Side-chain swaps in a minibinder against a bacterial alpha/beta fold hydrolase

The target is a bacterial alpha/beta fold hydrolase, or possibly one domain of it.

Target sequence: MSIAPTPRDVVMRDGTAELTRFRPVVANPGPVVLLVPSLINRWYVIDLHEEASLVKACVEAGLDTYCLDWGVPRDEDRYLNWDDVLARLGRAFRKVLRVTGEDKIGVLGYCMGGTLTGIYTALNPEHVASFVNLAGPFDFEHAGVLGEMTDPRWFDPEVIAQAGNVAPQQMQSGFVSMRPTSQISKWVSFANKAHDPVFRDSFEALDTWASDNIPFPGAAYVTYIKELYQENKLVKGEHWVHGKRVDLSQITCPTLTIATSSDHICPPLAAQGLHDSVGAEDKRMVTVKGGHVGAVVGSRAKTDLYPIITDFFLETLEKSPKKSRVALVDEPPKDPAPESVEVAEDAQKTSKASPKRRGGKS

Starting binder sequence: MSEEVKEWLRKMARKGTEKEILYAEGDIEYYEHAAKHGQKNIDEEGMKEKIAYFKGMVEYNKAMLAFLEELLKLL

Structure prediction before any mutation:
Amino acid sequence: MSIAPTPRDVVMRDGTAELTRFRPVVANPGPVVLLVPSLINRWYVIDLHEEASLVKACVEAGLDTYCLDWGVPRDEDRYLNWDDVLARLGRAFRKVLRVTGEDKIGVLGYCMGGTLTGIYTALNPEHVASFVNLAGPFDFEHAGVLGEMTDPRWFDPEVIAQAGNVAPQQMQSGFVSMRPTSQISKWVSFANKAHDPVFRDSFEALDTWASDNIPFPGAAYVTYIKELYQENKLVKGEHWVHGKRVDLSQITCPTLTIATSSDHICPPLAAQGLHDSVGAEDKRMVTVKGGHVGAVVGSRAKTDLYPIITDFFLETLEKSPKKSRVALVDEPPKDPAPESVEVAEDAQKTSKASPKRRGGKS
Amino acid sequence: MSEEVKEWLRKMARKGTEKEILYAEGDIEYYEHAAKHGQKNIDEEGMKEKIAYFKGMVEYNKAMLAFLEELLKLL
Repeated sequence: MSIAPTPRDVVMRDGTAELTRFRPVVANPGPVVLLVPSLINRWYVIDLHEEASLVKACVEAGLDTYCLDWGVPRDEDRYLNWDDVLARLGRAFRKVLRVTGEDKIGVLGYCMGGTLTGIYTALNPEHVASFVNLAGPFDFEHAGVLGEMTDPRWFDPEVIAQAGNVAPQQMQSGFVSMRPTSQISKWVSFANKAHDPVFRDSFEALDTWASDNIPFPGAAYVTYIKELYQENKLVKGEHWVHGKRVDLSQITCPTLTIATSSDHICPPLAAQGLHDSVGAEDKRMVTVKGGHVGAVVGSRAKTDLYPIITDFFLETLEKSPKKSRVALVDEPPKDPAPESVEVAEDAQKTSKASPKRRGGKS
Repeated sequence: MSEEVKEWLRKMARKGTEKEILYAEGDIEYYEHAAKHGQKNIDEEGMKEKIAYFKGMVEYNKAMLAFLEELLKLL
């Protein structure tokens, strides 16, 4: 099976990150959604293969689907701090608003992407019409083994980040060691299913993604561990981005929190921190069976997860009257290969005219 | 079970277990480095417990690898 098989075009490049639009399967796609995966791993876990793709589910449901691919950090990205990460998300978000002509769009964040999009939504509620947190932690008092491993009594993220970007081995080992006996049950399951070539292909796609390790920007990592894992500032209303206090009660749009039942990376109570903190009248929480990644790409994701997400977006994003939007010059795909030209133009525009950074731009 | 499937199982079992060892060894290296270089507010007893835990995880996964390789020979 092909990895990341859903056809897409690059809309914007921002450093090593890319904003992509997945090609619609209908002539007039409906509501706009932006999918924001975790910065910790490669994006394509949400488009893993033909039978396990949240992206494909969104596109086939008629959603006009965008994704922020954070890319692979380079050595110089060790200076990319937490404010810069949120500013990059903000630039991608505003690009989607501009090219679609929408005032507000739907957004889904997965894992750390849920946390990042929650922060963005709290600071920019006028941009978000509907919000899905897919297994993203908000209440880090309940962060389980990762909370214990990052305890300031023995963990200093600045020591980890001294060499620049944080190596993936230093981040991943804690997650795996939470459930040592699951290794045994995993191999029993493999032996029972290994005769099925579809199962083998699906597992190899997942293993490819899990092995496609990327570094974490060192400056952003320090803030992420200190302010969220160690100090739990987000649900306390003590976290600041661009000189503005992040107040989760400012999230008033329809909000769905999805936890996974066997999640040792984002335990359900950590994800519930969003549900308990938002100021939305329409706030929902569901728990689906499975683990942090397995619930998203496992054999049950198509029946147990993807419809929950697509139905929520279709319900809450009713096709609003679109503002007058001039058809873009490059409305038809020109050529997937020469995307660098558009990225360069977009980078010049965004790098030049905008007021900078502490408040992002507003 | 065909030999192709048995070989696939051996490959995946070995690869997965070796990754677990690699990650546990990375955590040992971190905690040992932190213990030697005097981090602020360090809890030395807590550091010893973390190091012992990950050393145990290395030994557990080494034993698991040996067990899985023997089990897969019987298939």

Every structure here is predicted, and every binding outcome is inferred from those structures rather than measured.

1. The first round swaps Met57→Arg in the binder's second helix. Benchmarked against the template (the best design so far, here the starting binder), the variant ranks about equally for predicted binding. Methionine rests against target Pro180, whereas arginine only grazes that residue and Met178. Elsewhere, binder Trp8 gains target Phe199 and binder Tyr31 stops packing against target Met149, changes that may offset each other. The template stays.

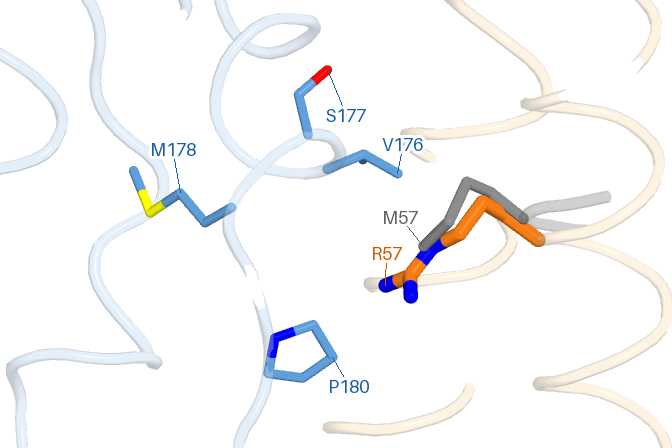
Met57→Arg, with the old side chain in gray, the new one in orange, and target Val176, Ser177, Met178 and Pro180 in blue. The close-ups each come from a single predicted structure, whose polar contacts are dashed; the text goes by what most predictions agree on, which may be fewer bonds.

2. The Tyr31→Met variant, altered in the first helix, is expected to keep the template's affinity. Tyrosine hydrogen-bonds to the backbone of target Met149 and lies against Met149 and Trp154. Methionine, lacking the hydroxyl, meets target Phe175 instead. The pose shifts, and a new hydrogen bond from binder Asp27 to the backbone of target Gly174 may compensate. The swap is not kept.

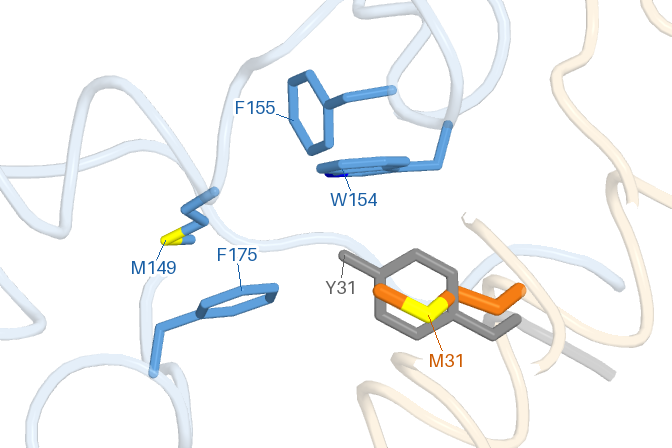
Tyr31→Met beside target Met149, Trp154, Phe155 and Phe175.

3. After Lys19→Arg and Glu20→Tyr, both in the first helix, predicted affinity is higher. Lysine's salt bridge to target Asp207 and hydrogen bond to Ser211 give way to glancing contacts with Ser211 and Val343. Tyrosine only brushes target Asp346 and Gln183, the residue that glutamate leaned on. These lighter contacts do not explain the gain. It may come from the shifted pose, which brings binder Trp8 onto target Phe199 and binder Phe67 onto target Ile184. Neither swap can be credited alone, and both enter the template.

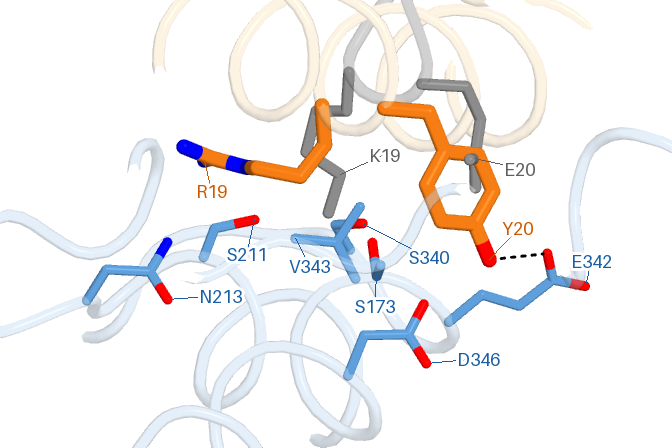
Lys19→Arg and Glu20→Tyr among target residues including Ser211, Asn213, Val343 and Asp346.

4. Arg19→Trp is predicted to make the binder bind worse. Arginine skims target Ser211 and Val343, and tryptophan makes similarly faint contact with Ala210 and Asn213. The pose moves, however. Binder Lys15 regains target Asp207, but binder Met12, Phe54 and Phe67 lose their packing on target Trp187, Met149 and Ile184, respectively. A rigid, bulky ring may seat the helices less well than a flexible, positively charged chain. Arginine stays.

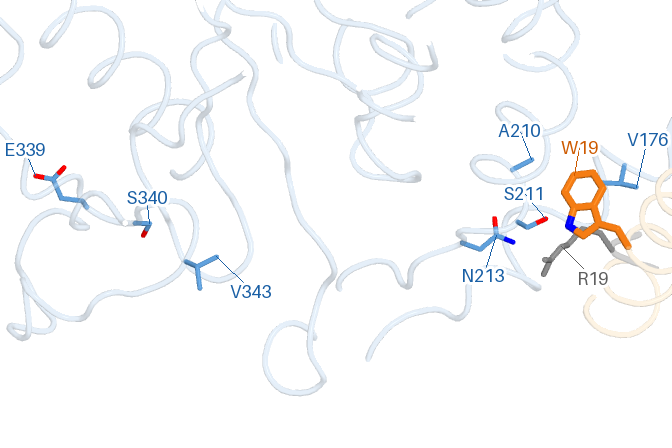
Arg19→Trp near target Val176, Ala210, Ser211, Asn213 and Val343.

5. After Leu68→Phe in the second helix, the modelled binder holds on about as tightly as the template does. Both side chains lie against target Trp187, which suggests that either an aliphatic or an aromatic group can cover this ring. Binder Arg19 also picks up target Ala210, to no evident benefit. The template keeps leucine.

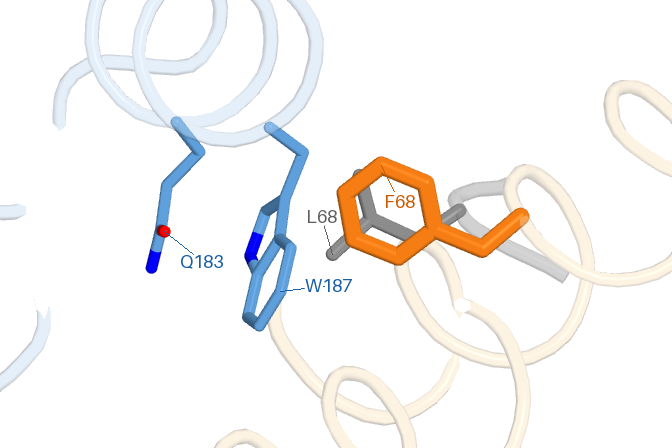
Leu68→Phe with target Gln183 and Trp187.

6. Where His33→Asn in the first helix and Asn61→Thr in the second are made together, computed affinity is preserved. Position 33 loses its faint contact with target Val159 and Gln162, while position 61 trades a light touch on target Gln183 for one on Pro180. In the shifted pose, binder Tyr20 hydrogen-bonds to the backbone of target Met178, perhaps balancing contacts lost by binder Tyr30, Asp43 and Phe67. Neither swap is carried forward.

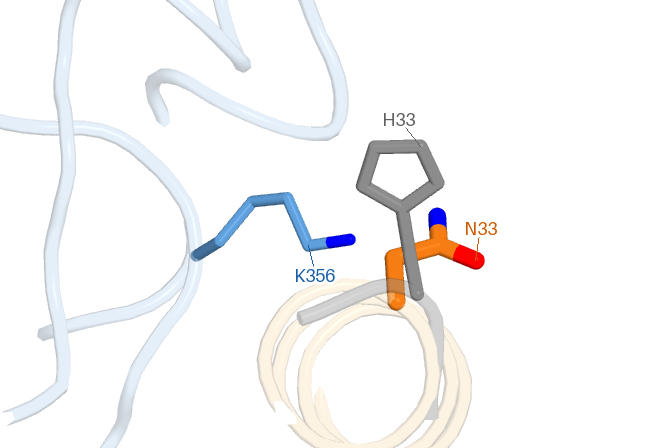
His33→Asn with target Lys356, the old binder overlaid on the new pose.

7. This round pairs Met12→Phe in the first helix with Tyr60→Phe in the second, and the variant ranks level with the template for predicted binding. The ring at position 12 leaves target Trp187, keeps Phe203 and adds Phe190, Glu204 and Asp207. Without its hydroxyl, position 60 loses a hydrogen bond to the backbone of target Ser177 but remains on Pro180. Gains and losses may cancel, though the pairing hides each swap's own effect. The template is unchanged.

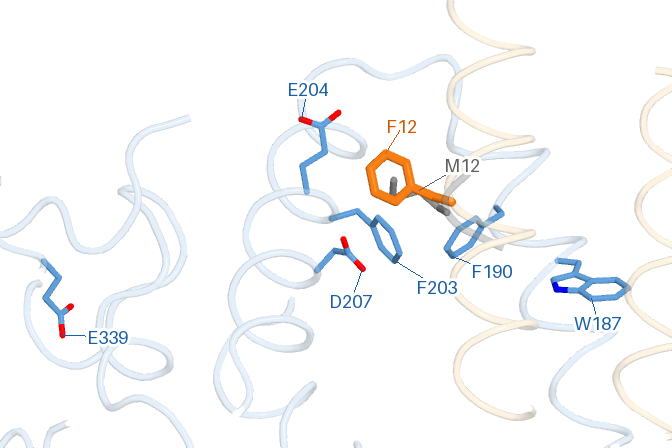
Met12→Phe among target Trp187, Phe190, Phe203, Glu204 and Asp207.

8. With Trp8→Arg in the first helix and Met64→Val in the second, the variant is expected to retain the template's affinity. Tryptophan spreads over target Ala194, Phe199, Arg200, Phe203 and Glu204, whereas arginine forms just a salt bridge with Glu204. The short valine scarcely reaches target Gln183 and Ile184, which methionine covered. The binder resettles with its Met1, Val5 and Leu9 against target Arg200, which may make up for the lost packing. Both swaps are set aside.

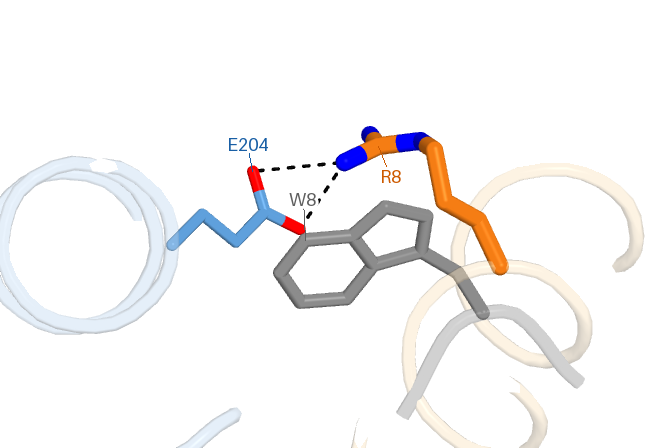
Trp8→Arg with target Glu204, the old binder overlaid on the new pose.

9. Gly16→Ser, in the first helix, makes the binder bind better in the prediction. Glycine has no lasting contact with the target, while serine lightly touches target Lys186 and Trp187. So little contact hardly explains the gain. Serine may also steady the helix, since it allows the backbone less freedom than glycine. The swap joins the template.

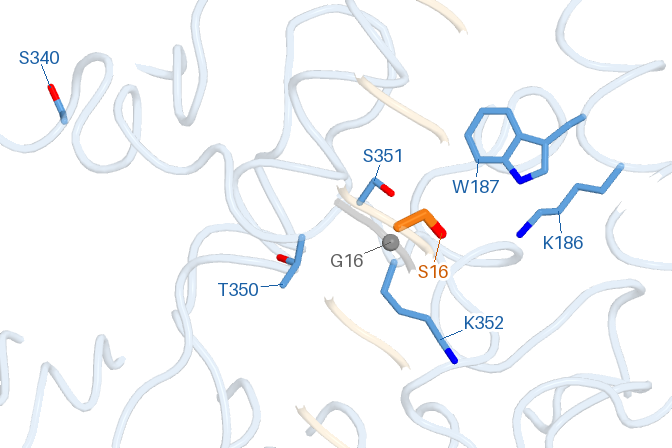
Gly16→Ser among target residues including Lys186 and Trp187.

10. After His37→Gln, late in the first helix, the binder is predicted to hold on far more tightly than the template does. Histidine has no stable partner, but glutamine fits against target Trp154 and Asp156. Its flexible, neutral chain plausibly suits a spot that is part aromatic and part polar. The pose shifts, and at the helix's other end binder Glu4 and Lys11 form salt bridges with target Arg200 and Glu204, respectively, while some packing on target Ile160, Ala191 and Phe199 is lost. The benefit may therefore be spread along the helix. This variant becomes the template.

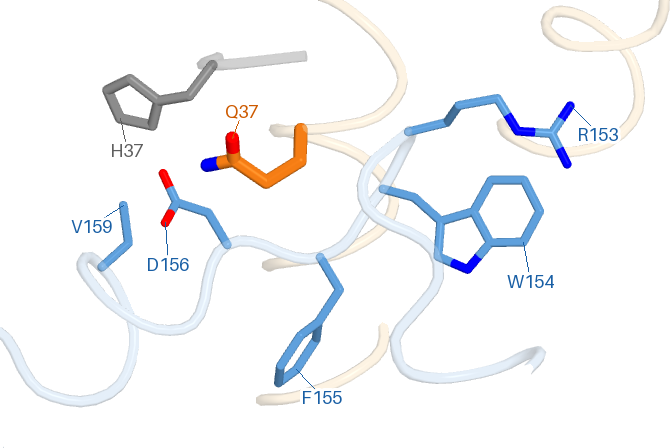
His37→Gln with target Arg153, Trp154, Phe155, Asp156 and Val159, the old binder overlaid on the new pose.

11. Where Glu29→Ala is made in the first helix, modelled affinity is preserved. Glutamate hydrogen-bonds to target Gln169, and alanine makes no lasting contact. Such a bond may be worth little when water can satisfy both partners. The template retains glutamate.

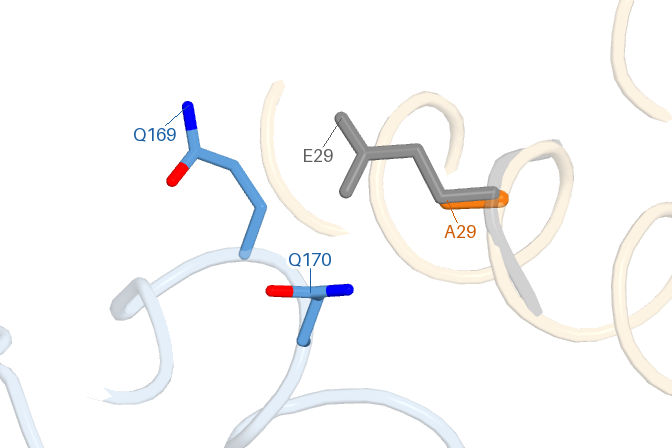
Glu29→Ala beside target Gln169 and Gln170.

12. The variant combining Tyr30→Phe in the first helix with Glu44→Tyr in the connecting loop ranks alongside the template for predicted binding. Phenylalanine gives up a hydrogen bond to the backbone of target Met149 but still covers Met149 and Phe155, hinting that the ring matters more than the hydroxyl. Either residue at position 44 leans on target Arg153, and binder Lys15 gains packing against target Asp207. Neither swap is adopted.

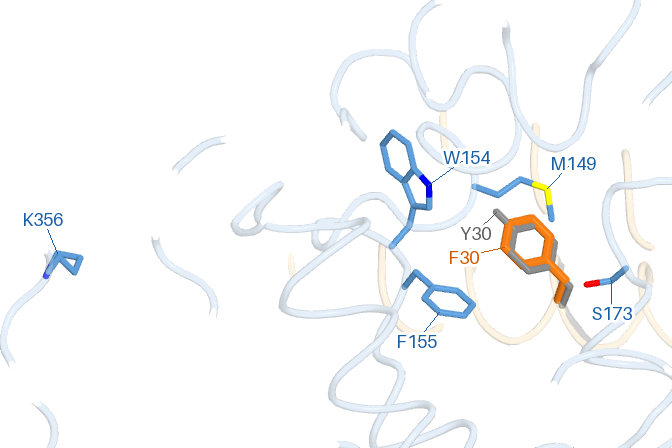
Tyr30→Phe near target Met149, Trp154, Phe155 and Ser173.

13. The Gly38→Ile variant, altered near the end of the first helix, is expected to lose affinity. Glycine sits at the fringe of target Arg153 and Trp154. Isoleucine presses against Trp154, but binder Met47 loses its packing on target Arg153. The branched side chain may crowd this target loop, so an added contact need not be a net gain. Glycine stays.

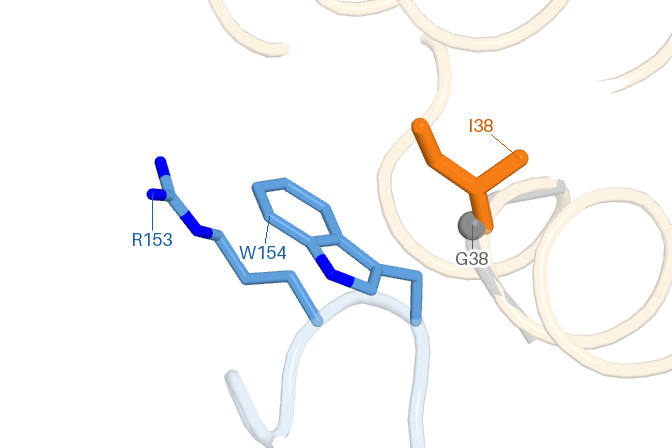
Gly38→Ile beside target Arg153 and Trp154.

14. After Glu4→Gln and Asp27→Leu, both in the first helix, computed affinity is about the same. Neutral glutamine reduces the salt bridge with target Arg200 to a passing touch. Leucine stays against target Ser173 but cannot make aspartate's hydrogen bond to the backbone of target Gly174. Neither polar link appears essential, although the swaps are only tested together. The template stands.

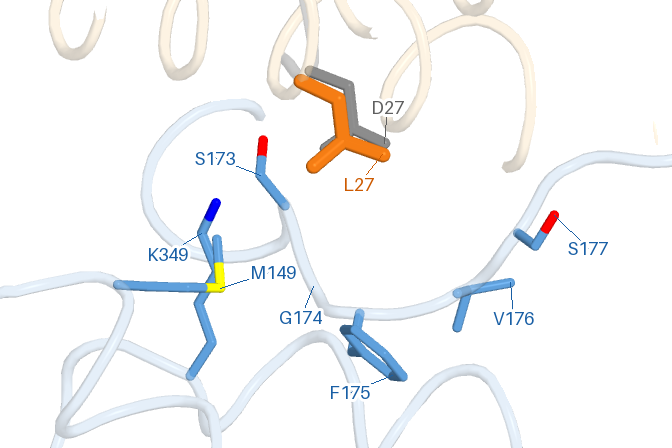
Asp27→Leu among target residues including Met149, Ser173, Gly174 and Phe175.

15. Met64→Leu, in the second helix, is predicted to leave binding much as it was. In the current pose neither side chain keeps contact with the target, and both are hydrophobic residues that suit a helix, which probably explains the tie. The swap is not kept.

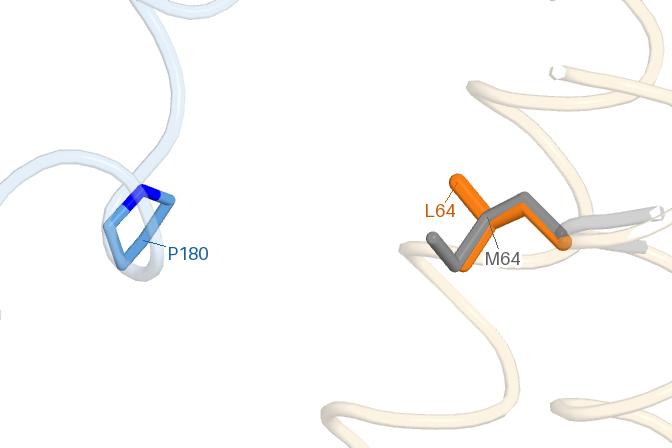
Met64→Leu with target Pro180.

The best design overall is the template from round 10, carrying Gly16→Ser, Lys19→Arg, Glu20→Tyr and His37→Gln. Its predicted binding is far better than that of the starting binder, and its interface is modelled with confidence.

Final binder sequence: MSEEVKEWLRKMARKSTERYILYAEGDIEYYEHAAKQGQKNIDEEGMKEKIAYFKGMVEYNKAMLAFLEELLKLL

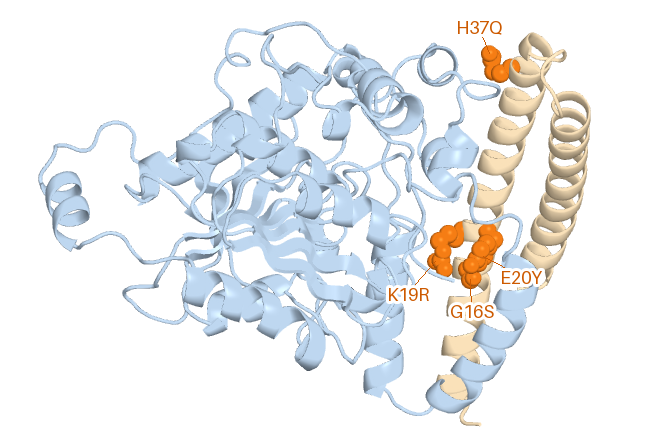
The whole final complex, with the target in pale blue, the binder in pale orange, and side chains that differ from the start as orange spheres.

The predictions favor a long first helix that spans several target patches. Near its start, binder Val5, Trp8, Leu9, Met12 and Ala13 supply nonpolar surface for target Ala194, Phe203 and Trp187. Around them, binder Glu4 pairs with target Arg200, and binder Lys11, Lys15 and Arg19 with target Glu204 or Asp207. Midway, binder Tyr20, Tyr23 and Tyr30 lay their rings against target Gln183, Gln172 and Phe155, respectively. At the far end, binder His33 and Gln37, helped by Met47, Lys50 and Phe54 from the second helix, cover the target loop from Arg153 to Asp156.

The clearest predicted preferences in the binder are glutamine over histidine at 37, serine over glycine at 16, and arginine at 19 together with tyrosine at 20. Position 68 accepts leucine or phenylalanine, and the hydrogen bond from position 29 appears dispensable. Even binder Trp8 can be replaced, in a paired swap that shifts the pose. The predictions argue against tryptophan at 19 and isoleucine at 38, where added bulk comes with lost packing elsewhere.